# Swapping side chains on a minibinder for an AraC family regulator

The target was an AraC family transcriptional regulator from Alphaproteobacteria, possibly a single domain of it.

Target sequence: MRAKETVESGSQPISFIDRLTSAEGFSALFREGMTLVEEAAAYLDGQGREESKALPRAASLAYAAESMRLTTRLMQIASWLLLQRAVNHGEMTRSQAASERHRVKLSQQDLASNPEVFEALPEKLRHLSIHSMRLQARVIHLDQLIHAPAGHSSQRPSPVGQQIARLRDAFSAGV

Starting binder: MFIIKLLANWTEIHMKSFEKFKKRLEEIIEEYEESDDDDDEELFEVFQMFDDNSIEKLNLVVELMKEAEK

Co-folded model of the target and the binder:
């Protein structure tokens, strides 16, 4: 894939969005999130404890702060994934899930440490943090696509409005 | 459905604990600007308590995610 995104010469930009919202696409995202949470928990409960003890004072404090950011971020990601999966599978309606979704506060997150402090952290923690931030961004983007207001093009349908409506339908069709 | 509501509640509580930790850290630093090793030990104990609780919650979350895929 080029750095410049190449679209096939077909006239179907909708197919790209369809892949993002497909049941297969969500299942892959859910599995990625589950694996990341499992890896982070195992690291923090094992190797991370030993590495933290070996750090100088300032780095040890930075480790603690970053691990707290990581675990908070992962709780938000996992909560969102479980809620959305329940909606997709008909176990909750979108209305029932809405209040729980707001409590998760997916988009509220502290920024990472400054680059110099971050680079002093153990390699595995840095990789987990970066992966979790990338995953969070993808989840936030998907959340916005799923819950964008449908009424923007009620007077005159547009390709963008139609794509958003299809996204909502695809994620509501779990029943 | 009960499990999903429980998870959302745990996430909210976890976020509140993180905010309390930040405030506690700011208080300790502001009160003990010339901190020594003893002051660092108190901060480290607070971090360890938060980490232990967080790891327990992450492990429970993994179990919930695995159960959901069955």
């Amino acid at each position: 894939m080029r750095a410049k995104e190449t679209v096939e010469s077909g006239s179907q930009p909708i197919s790209f969005i369809d892949r993002l919202t497909s049941a297969e696409g969500f299942s892959a995202l859910f599995r990625e999130g589950m694996t990341l949470v499992e890896e982070a928990a195992a690291y923090l409960d094992g190797q991370g404890r030993e590495e933290s003890k070996a750090l100088p004072r300032a780095a040890s404090l930075a480790y603690a702060a970053e691990s707290m950011r990581l675990t908070t971020r992962l709780m938000q990601i996992a909560s969102w994934l479980l809620l959305q999966r329940a909606v997709n599978h008909g176990e909750m309606t979108r209305s029932q899930a809405a209040s729980e979704r707001h409590r998760v506060k997916l988009s509220q997150q502290d920024l990472a440490s400054n680059p110099e402090v971050f680079e002093a952290l153990p390699e595995k923690l840095r990789h987990l943090s970066i992966h979790s931030m990338r995953l969070q961004a993808r989840v936030i983007h998907l959340d916005q696509l799923i819950h964008a207001p449908a009424g923007h093009s009620s007077q005159r349908p547009s390709p963008v409005g139609q794509q958003i409506a299809r996204l909502r339908d695809a994620f509501s069709a779990g029943v | 459905m009960f499990i999903i509501k429980l998870l959302a509640n745990w996430t909210e509580i976890h976020m509140k604990s993180f905010e309390k930790f930040k405030k506690r850290l700011e208080e300790i630093i502001e009160e003990y600007e010339e901190s020594d090793d003893d002051d660092d030990e108190e901060l480290f104990e607070v971090f360890q308590m938060f980490d232990d609780n967080s790891i327990e919650k992450l492990n429970l979350v993994v179990e919930l995610m695995k159960e959901a895929e069955k």

All structures and binding effects described here were predicted by computer, and none was measured.

## Mutant 1

With valine in place of Phe18 and asparagine in place of Asp51, the binder's predicted affinity increased. In the first helix, the smaller Val18 kept the target's Met68 but left Arg69 and Thr72. In the second, Asn51 traded a hydrogen bond to the target's Ser67 for one to the Leu44 backbone, which an amide can donate. Either swap could have helped, and both entered the working design.

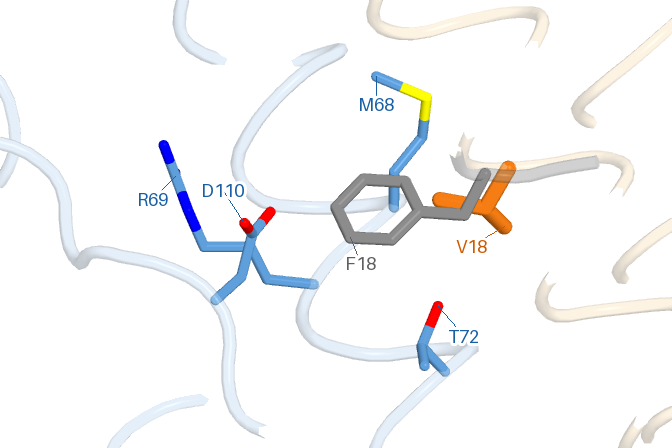
Valine in place of Phe18 near Met68, Arg69 and Thr72, with the old side chain gray, the new one orange and target residues blue. Each close-up shows one of several predicted models, with close polar atoms joined by dashes; the text goes by what most predictions agree on, which may be fewer bonds.

## Mutant 2

Histidine in place of Leu7, valine in place of Ile28 and leucine in place of Val62 left the ranking about level. His7 lost the packing against the target's Ser79 and Leu82, Leu62 kept Glu38 but lost Val37, and position 28 stayed off the interface. New contacts elsewhere may have compensated. The working design was unchanged.

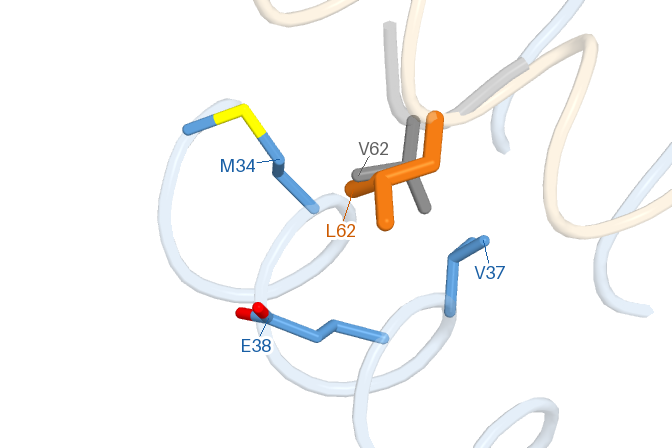
Leucine in place of Val62, beside the target's Met34, Val37 and Glu38.

## Mutant 3

Glutamate in place of Tyr32 and glycine in place of Ser35 barely altered predicted affinity and were not kept. Tyr32 had grazed the target's Arg57, and Ser35, in the loop between the helices, had hydrogen-bonded to it. Neither replacement held a contact, suggesting those links mattered little.

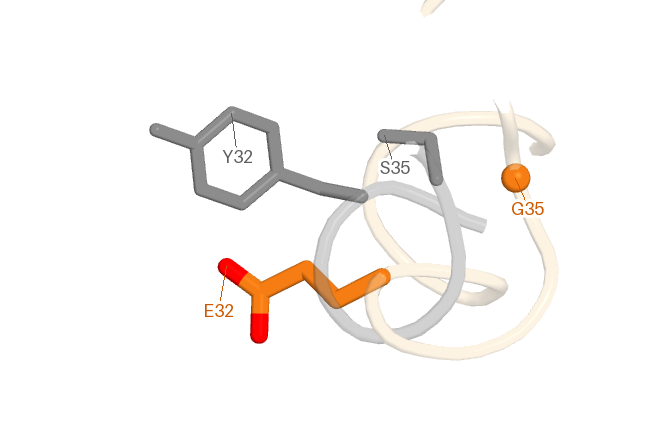
Glutamate in place of Tyr32 and glycine in place of Ser35, with the old binder overlaid on the new pose and no target residue close enough to draw.

## Mutant 4

With arginine in place of both Tyr32 and Glu69, the mutant ranked about the same and was set aside. Arg32 brought positive charge near the target's Arg57, while Arg69 turned a salt bridge with Arg31 into another like-charge pairing. Arg69 still packed against the target's Phe30 and added Met34, perhaps offsetting the repulsion.

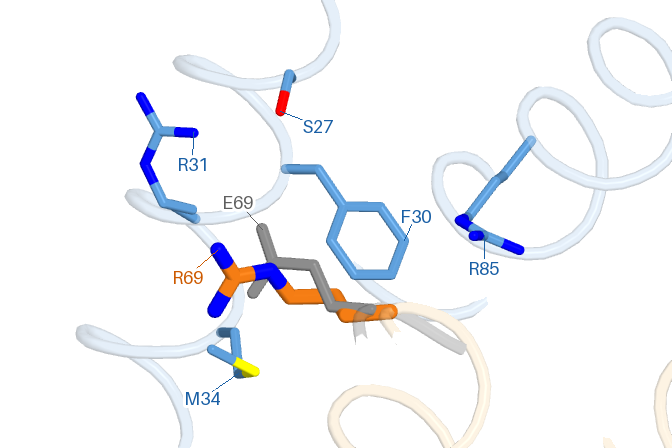
Arginine in place of Glu69, near the target's Phe30, Arg31 and Met34.

## Mutant 5

Leucine in place of Phe47 and glutamate in place of Gln48 made little difference in silico. Leu47 shifted from the target's Tyr63 and Ala64 to Ser60, and Glu48 converted a hydrogen bond with Arg49 into a salt bridge. Ion pairs compete with water, so they need not bring a net gain. Neither swap was retained.

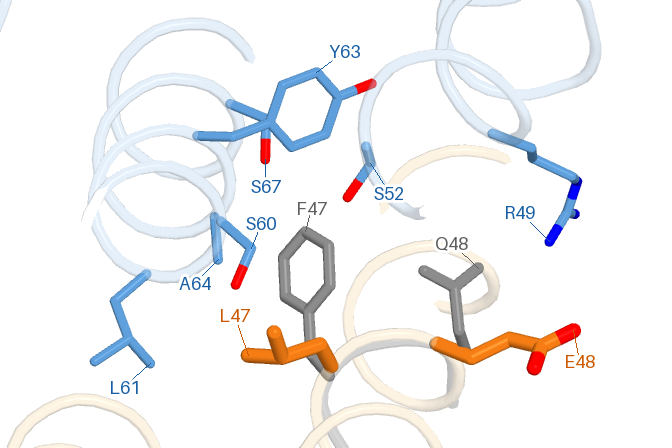
Leucine in place of Phe47 and glutamate in place of Gln48, with the target's Arg49, Ser60, Tyr63 and Ala64.

## Mutant 6

Given arginine in place of Lys22 and lysine in place of Met65, the modelled interaction got weaker. Met65, late in the second helix, had lain against the target's Phe30, Met34, Ala78, Leu81 and Leu82. Lysine kept only Phe30 and Met34, plausibly because its charge suited this greasy patch poorly. Arg22 preserved a salt bridge to the target's Asp110 but left Met68 and approached the like-charged Arg69, so it too may have cost something. Both were dropped.

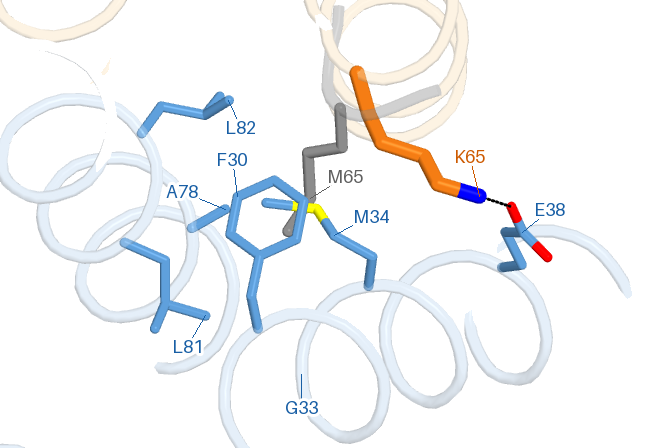
Lysine in place of Met65, among the target's Phe30, Met34, Ala78, Leu81 and Leu82.

## Mutant 7

Glutamine in place of Leu43 and threonine in place of Asn51 decreased predicted affinity and were discarded. Leu43 had only brushed the target's Arg57, whereas Asn51 had bonded to the Leu44 backbone. Neither new residue made a lasting contact. Threonine may have been too short for that bond, though the swaps were not tested separately.

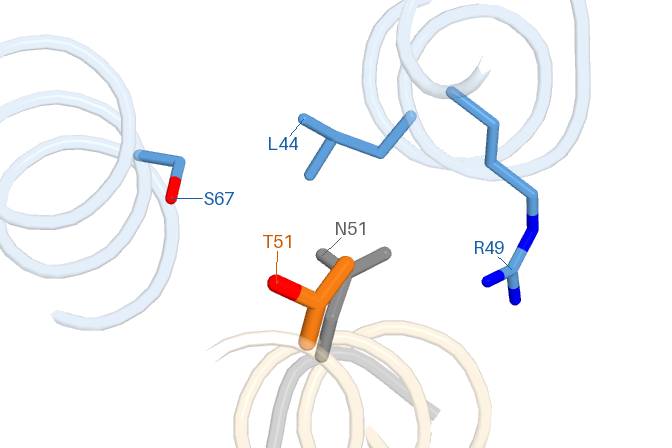
Threonine in place of Asn51, near the target's Leu44, Arg49 and Ser67.

## Mutant 8

Leucine in place of Met1 and valine in place of Ala68 left the modelled interface about as good as before. At the binder's tips, Leu1 lost the target's Met92, while Val68 kept a backbone hydrogen bond to Arg85 and added packing against Phe30, Leu82 and Arg85. The extra contact brought no net benefit, and the working design stood.

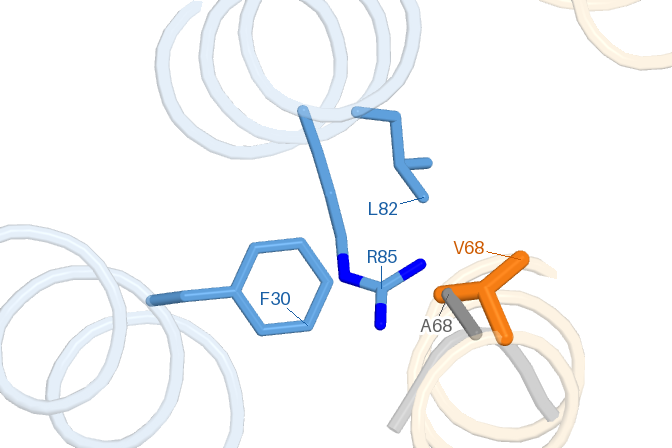
Valine in place of Ala68, with the target's Phe30, Leu82 and Arg85.

## Mutant 9

With leucine in place of both Asn9 and Asn59, predicted affinity held steady. Leu9 could not reproduce asparagine's hydrogen bond to the target's Arg103, while Leu59 settled more closely against Ala41. The effects may have been small or may have cancelled. Neither swap was adopted.

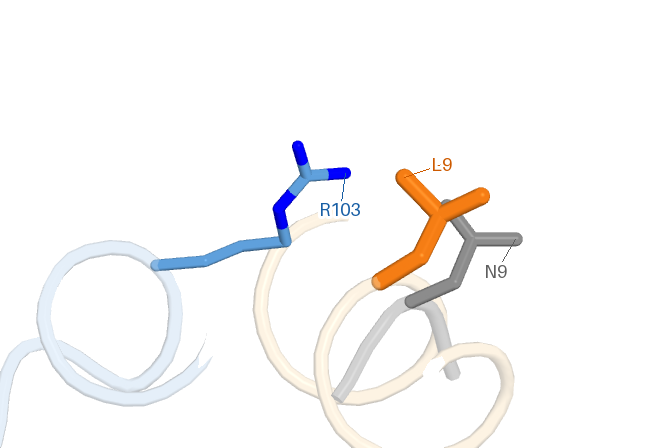
Leucine in place of Asn9, beside the target's Arg103.

## Mutant 10

A mutant with tyrosine in place of Gln48 and tryptophan in place of Leu64 ranked alongside the working design without displacing it. Tyr48 gave up the hydrogen bond to the target's Arg49, and Trp64 merely skimmed Leu82, as leucine had. Neither ring found a surface to lie on.

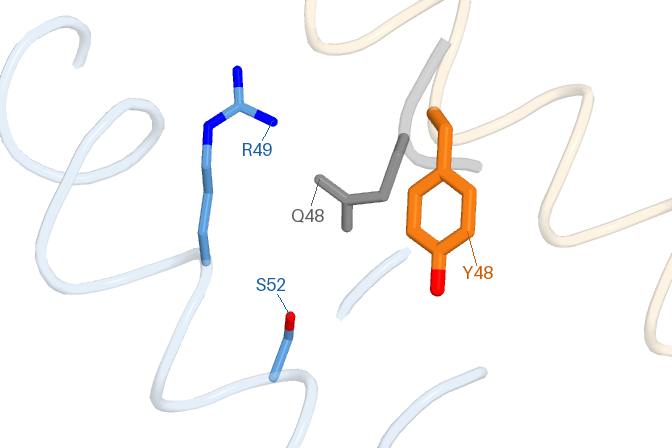
Tyrosine in place of Gln48, near the target's Arg49 and Ser52.

## Mutant 11

Phenylalanine in place of Ala8, methionine in place of Thr11 and valine in place of Ile55 made the modelled interaction stronger. In the first helix, Ala8 had reached only the target's Glu100, but the phenylalanine ring also covered Arg103 and Val104. Met11 lost threonine's hydrogen bond to Ser79 while staying on the target's Met75 and Gln76. Val55, like isoleucine, packed against the target's Leu44 and Asp45. The wider coverage by Phe8 was a plausible cause, but was never isolated. All three joined the working design.

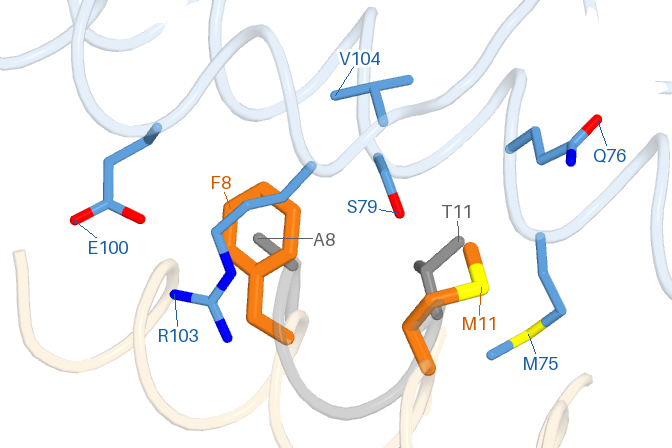
Methionine in place of Thr11 and phenylalanine in place of Ala8, with the target's Met75, Gln76, Ser79, Glu100, Arg103 and Val104.

## Mutant 12

Lysine in place of Phe44 and leucine in place of Glu69 produced no clear change in predicted affinity and were left behind. Lys44 largely withdrew from the target's Lys53. Leu69 exchanged the salt bridge to Arg31 for packing against Arg31 and Met34 while keeping Phe30, again suggesting that this bridge was replaceable.

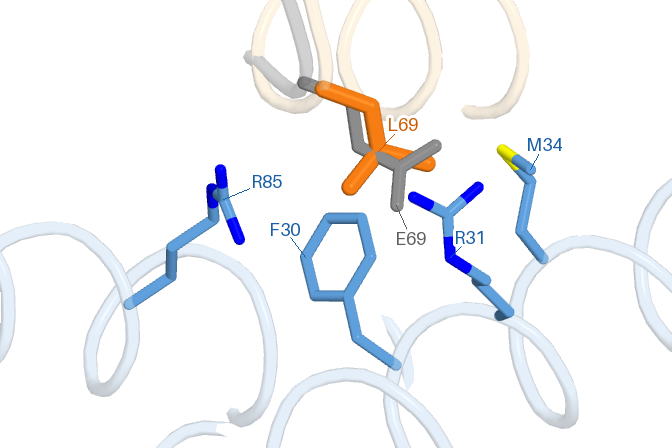
Leucine in place of Glu69, with the target's Phe30, Arg31 and Met34.

## Mutant 13

With leucine in place of Met1, methionine in place of Asn59 and valine in place of Met65, the modelled interface deteriorated sharply. Leu1 and Met59 gained packing against the target's Met92 and Ala41, respectively. The short, branched Val65 no longer reached Leu81, and the binder's nearby Val61 and Ala68 lost the target's Met75 and Arg85. Since positions 1 and 59 had tolerated earlier swaps, Val65 was the likeliest cause. The mutant was rejected.

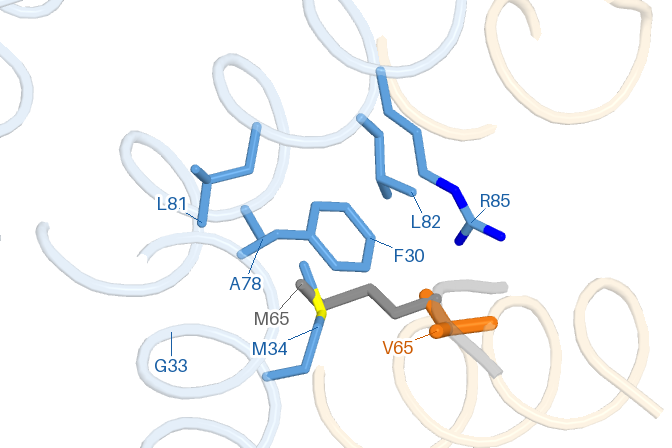
Valine in place of Met65, among the target's Phe30, Met34, Leu81, Leu82 and Arg85.

## Mutant 14

Leucine in place of Phe47, histidine in place of Asn51 and leucine in place of Glu69 left the ranking essentially unchanged. His51 preserved the hydrogen bond to the target's Leu44 backbone and packed against Leu44, Gly48, Arg49 and Tyr63, consistent with a donor being useful there. Leu47 moved from the target's Ala64 to Ser60, and Leu69 gave up Arg31 for Met34. None was carried forward.

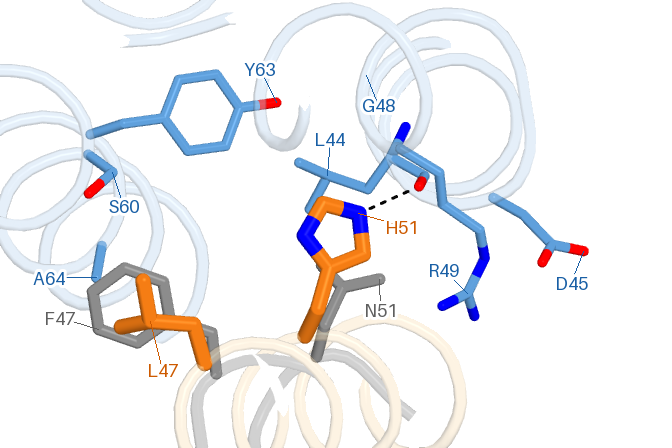
Histidine in place of Asn51 and leucine in place of Phe47, near the target's Leu44, Arg49, Ser60, Tyr63 and Ala64.

## Mutant 15

Valine in place of Ile3, glycine in place of Tyr32 and glutamate in place of Met65 caused a large decrease in predicted affinity. Positions 3 and 32 had little target contact to lose, although glycine can destabilize a helix. Glu65 formed a salt bridge with the target's Arg85 but lost Leu81, and the binder's Ala68 let go of Arg85. The bridge probably could not repay placing a charge against nonpolar residues. The working design stayed as it was.

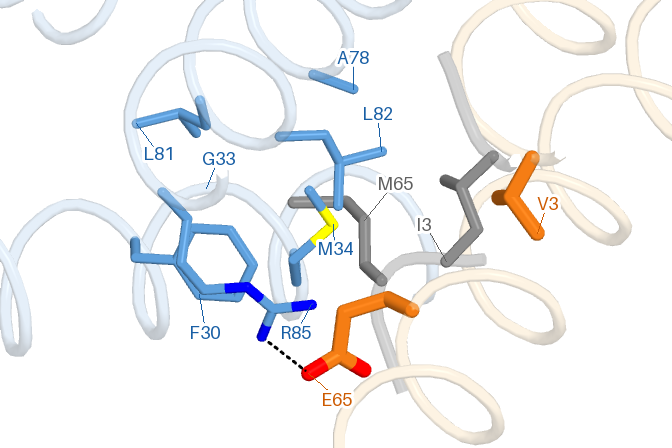
Glutamate in place of Met65 and valine in place of Ile3, with the target's Phe30, Met34, Leu81, Leu82 and Arg85.

## Mutant 16

The mutant with tyrosine in place of Phe21, tryptophan in place of Phe47 and isoleucine in place of Leu58 underperformed in silico and was dropped. Tyr21 kept the target's Ala64 and Met68, and Trp47 added Tyr63 to Ala64. Ile58, midway along the second helix, held Val37 and Thr71 but lost the target's Ala41 and Met75. Branching nearer the backbone may have spoiled the fit, though the bulkier rings could also have contributed.

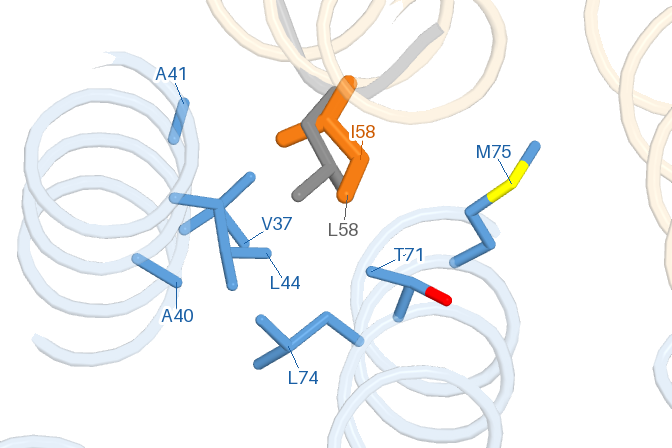
Isoleucine in place of Leu58, among the target's Val37, Ala41, Thr71 and Met75.

## Mutant 17

With methionine in place of Leu7 and glutamate in place of Trp10, the modelled interface improved. The flexible Met7 kept the target's Ser79 and Leu82 and extended to Met75. Glu10, like tryptophan, hardly touched Met75, so a charged residue may have suited this peripheral spot. The credit could not be divided, and both swaps entered the working design.

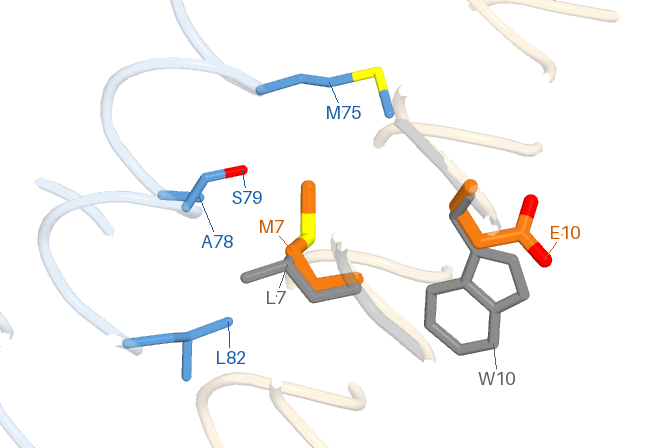
Methionine in place of Leu7 and glutamate in place of Trp10, near the target's Met75, Ser79 and Leu82.

## Mutant 18

Tyrosine in place of Met11 and valine in place of Ile29 left predicted affinity about where it was. Tyr11 kept the packing against the target's Met75 and Gln76 and added a hydrogen bond to Gln76, while the shorter Val29 drew back from Leu61. Neither swap was kept.

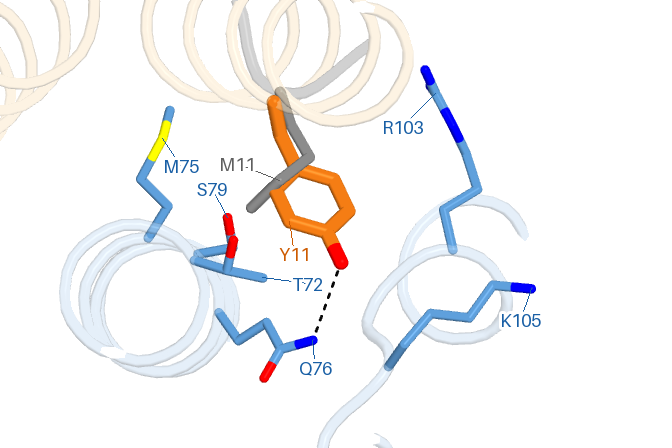
Tyrosine in place of Met11, near the target's Met75, Gln76 and Ser79.

## The final design and what the predictions favor

Mutant 17 was the best overall and ranked far better than the start, with a confidently predicted interface. It carried Met7, Phe8, Glu10, Met11, Val18, Asn51 and Val55.

Final binder: MFIIKLMFNEMEIHMKSVEKFKKRLEEIIEEYEESDDDDDEELFEVFQMFNDNSVEKLNLVVELMKEAEK

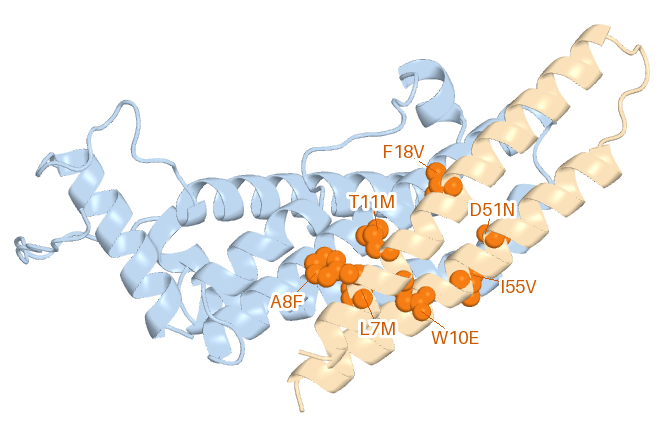
The final complex, with the target pale blue, the binder pale orange and side chains that differ from the start as orange spheres.

The predictions favored largely nonpolar packing from both binder helices, although every swap was tested in company. On the first helix, the favored set was methionine at 7 against the target's Met75, Ser79 and Leu82, phenylalanine at 8 across Glu100, Arg103 and Val104, methionine or tyrosine at 11 against Met75 and Gln76, and valine at 18 against Met68.

On the second helix, they favored a long, uncharged methionine at 65 on the target's Phe30, Met34 and Leu82, leucine at 58 among Val37, Ala41 and Thr71, and asparagine or histidine at 51 to bond with the Leu44 backbone. Binder positions 32, 48 and 69 accepted varied chemistry, and adding salt bridges brought no evident predicted gain. The modelled outcomes argued against threonine at 51, isoleucine at 58 and, most consistently, a charged or short side chain at 65.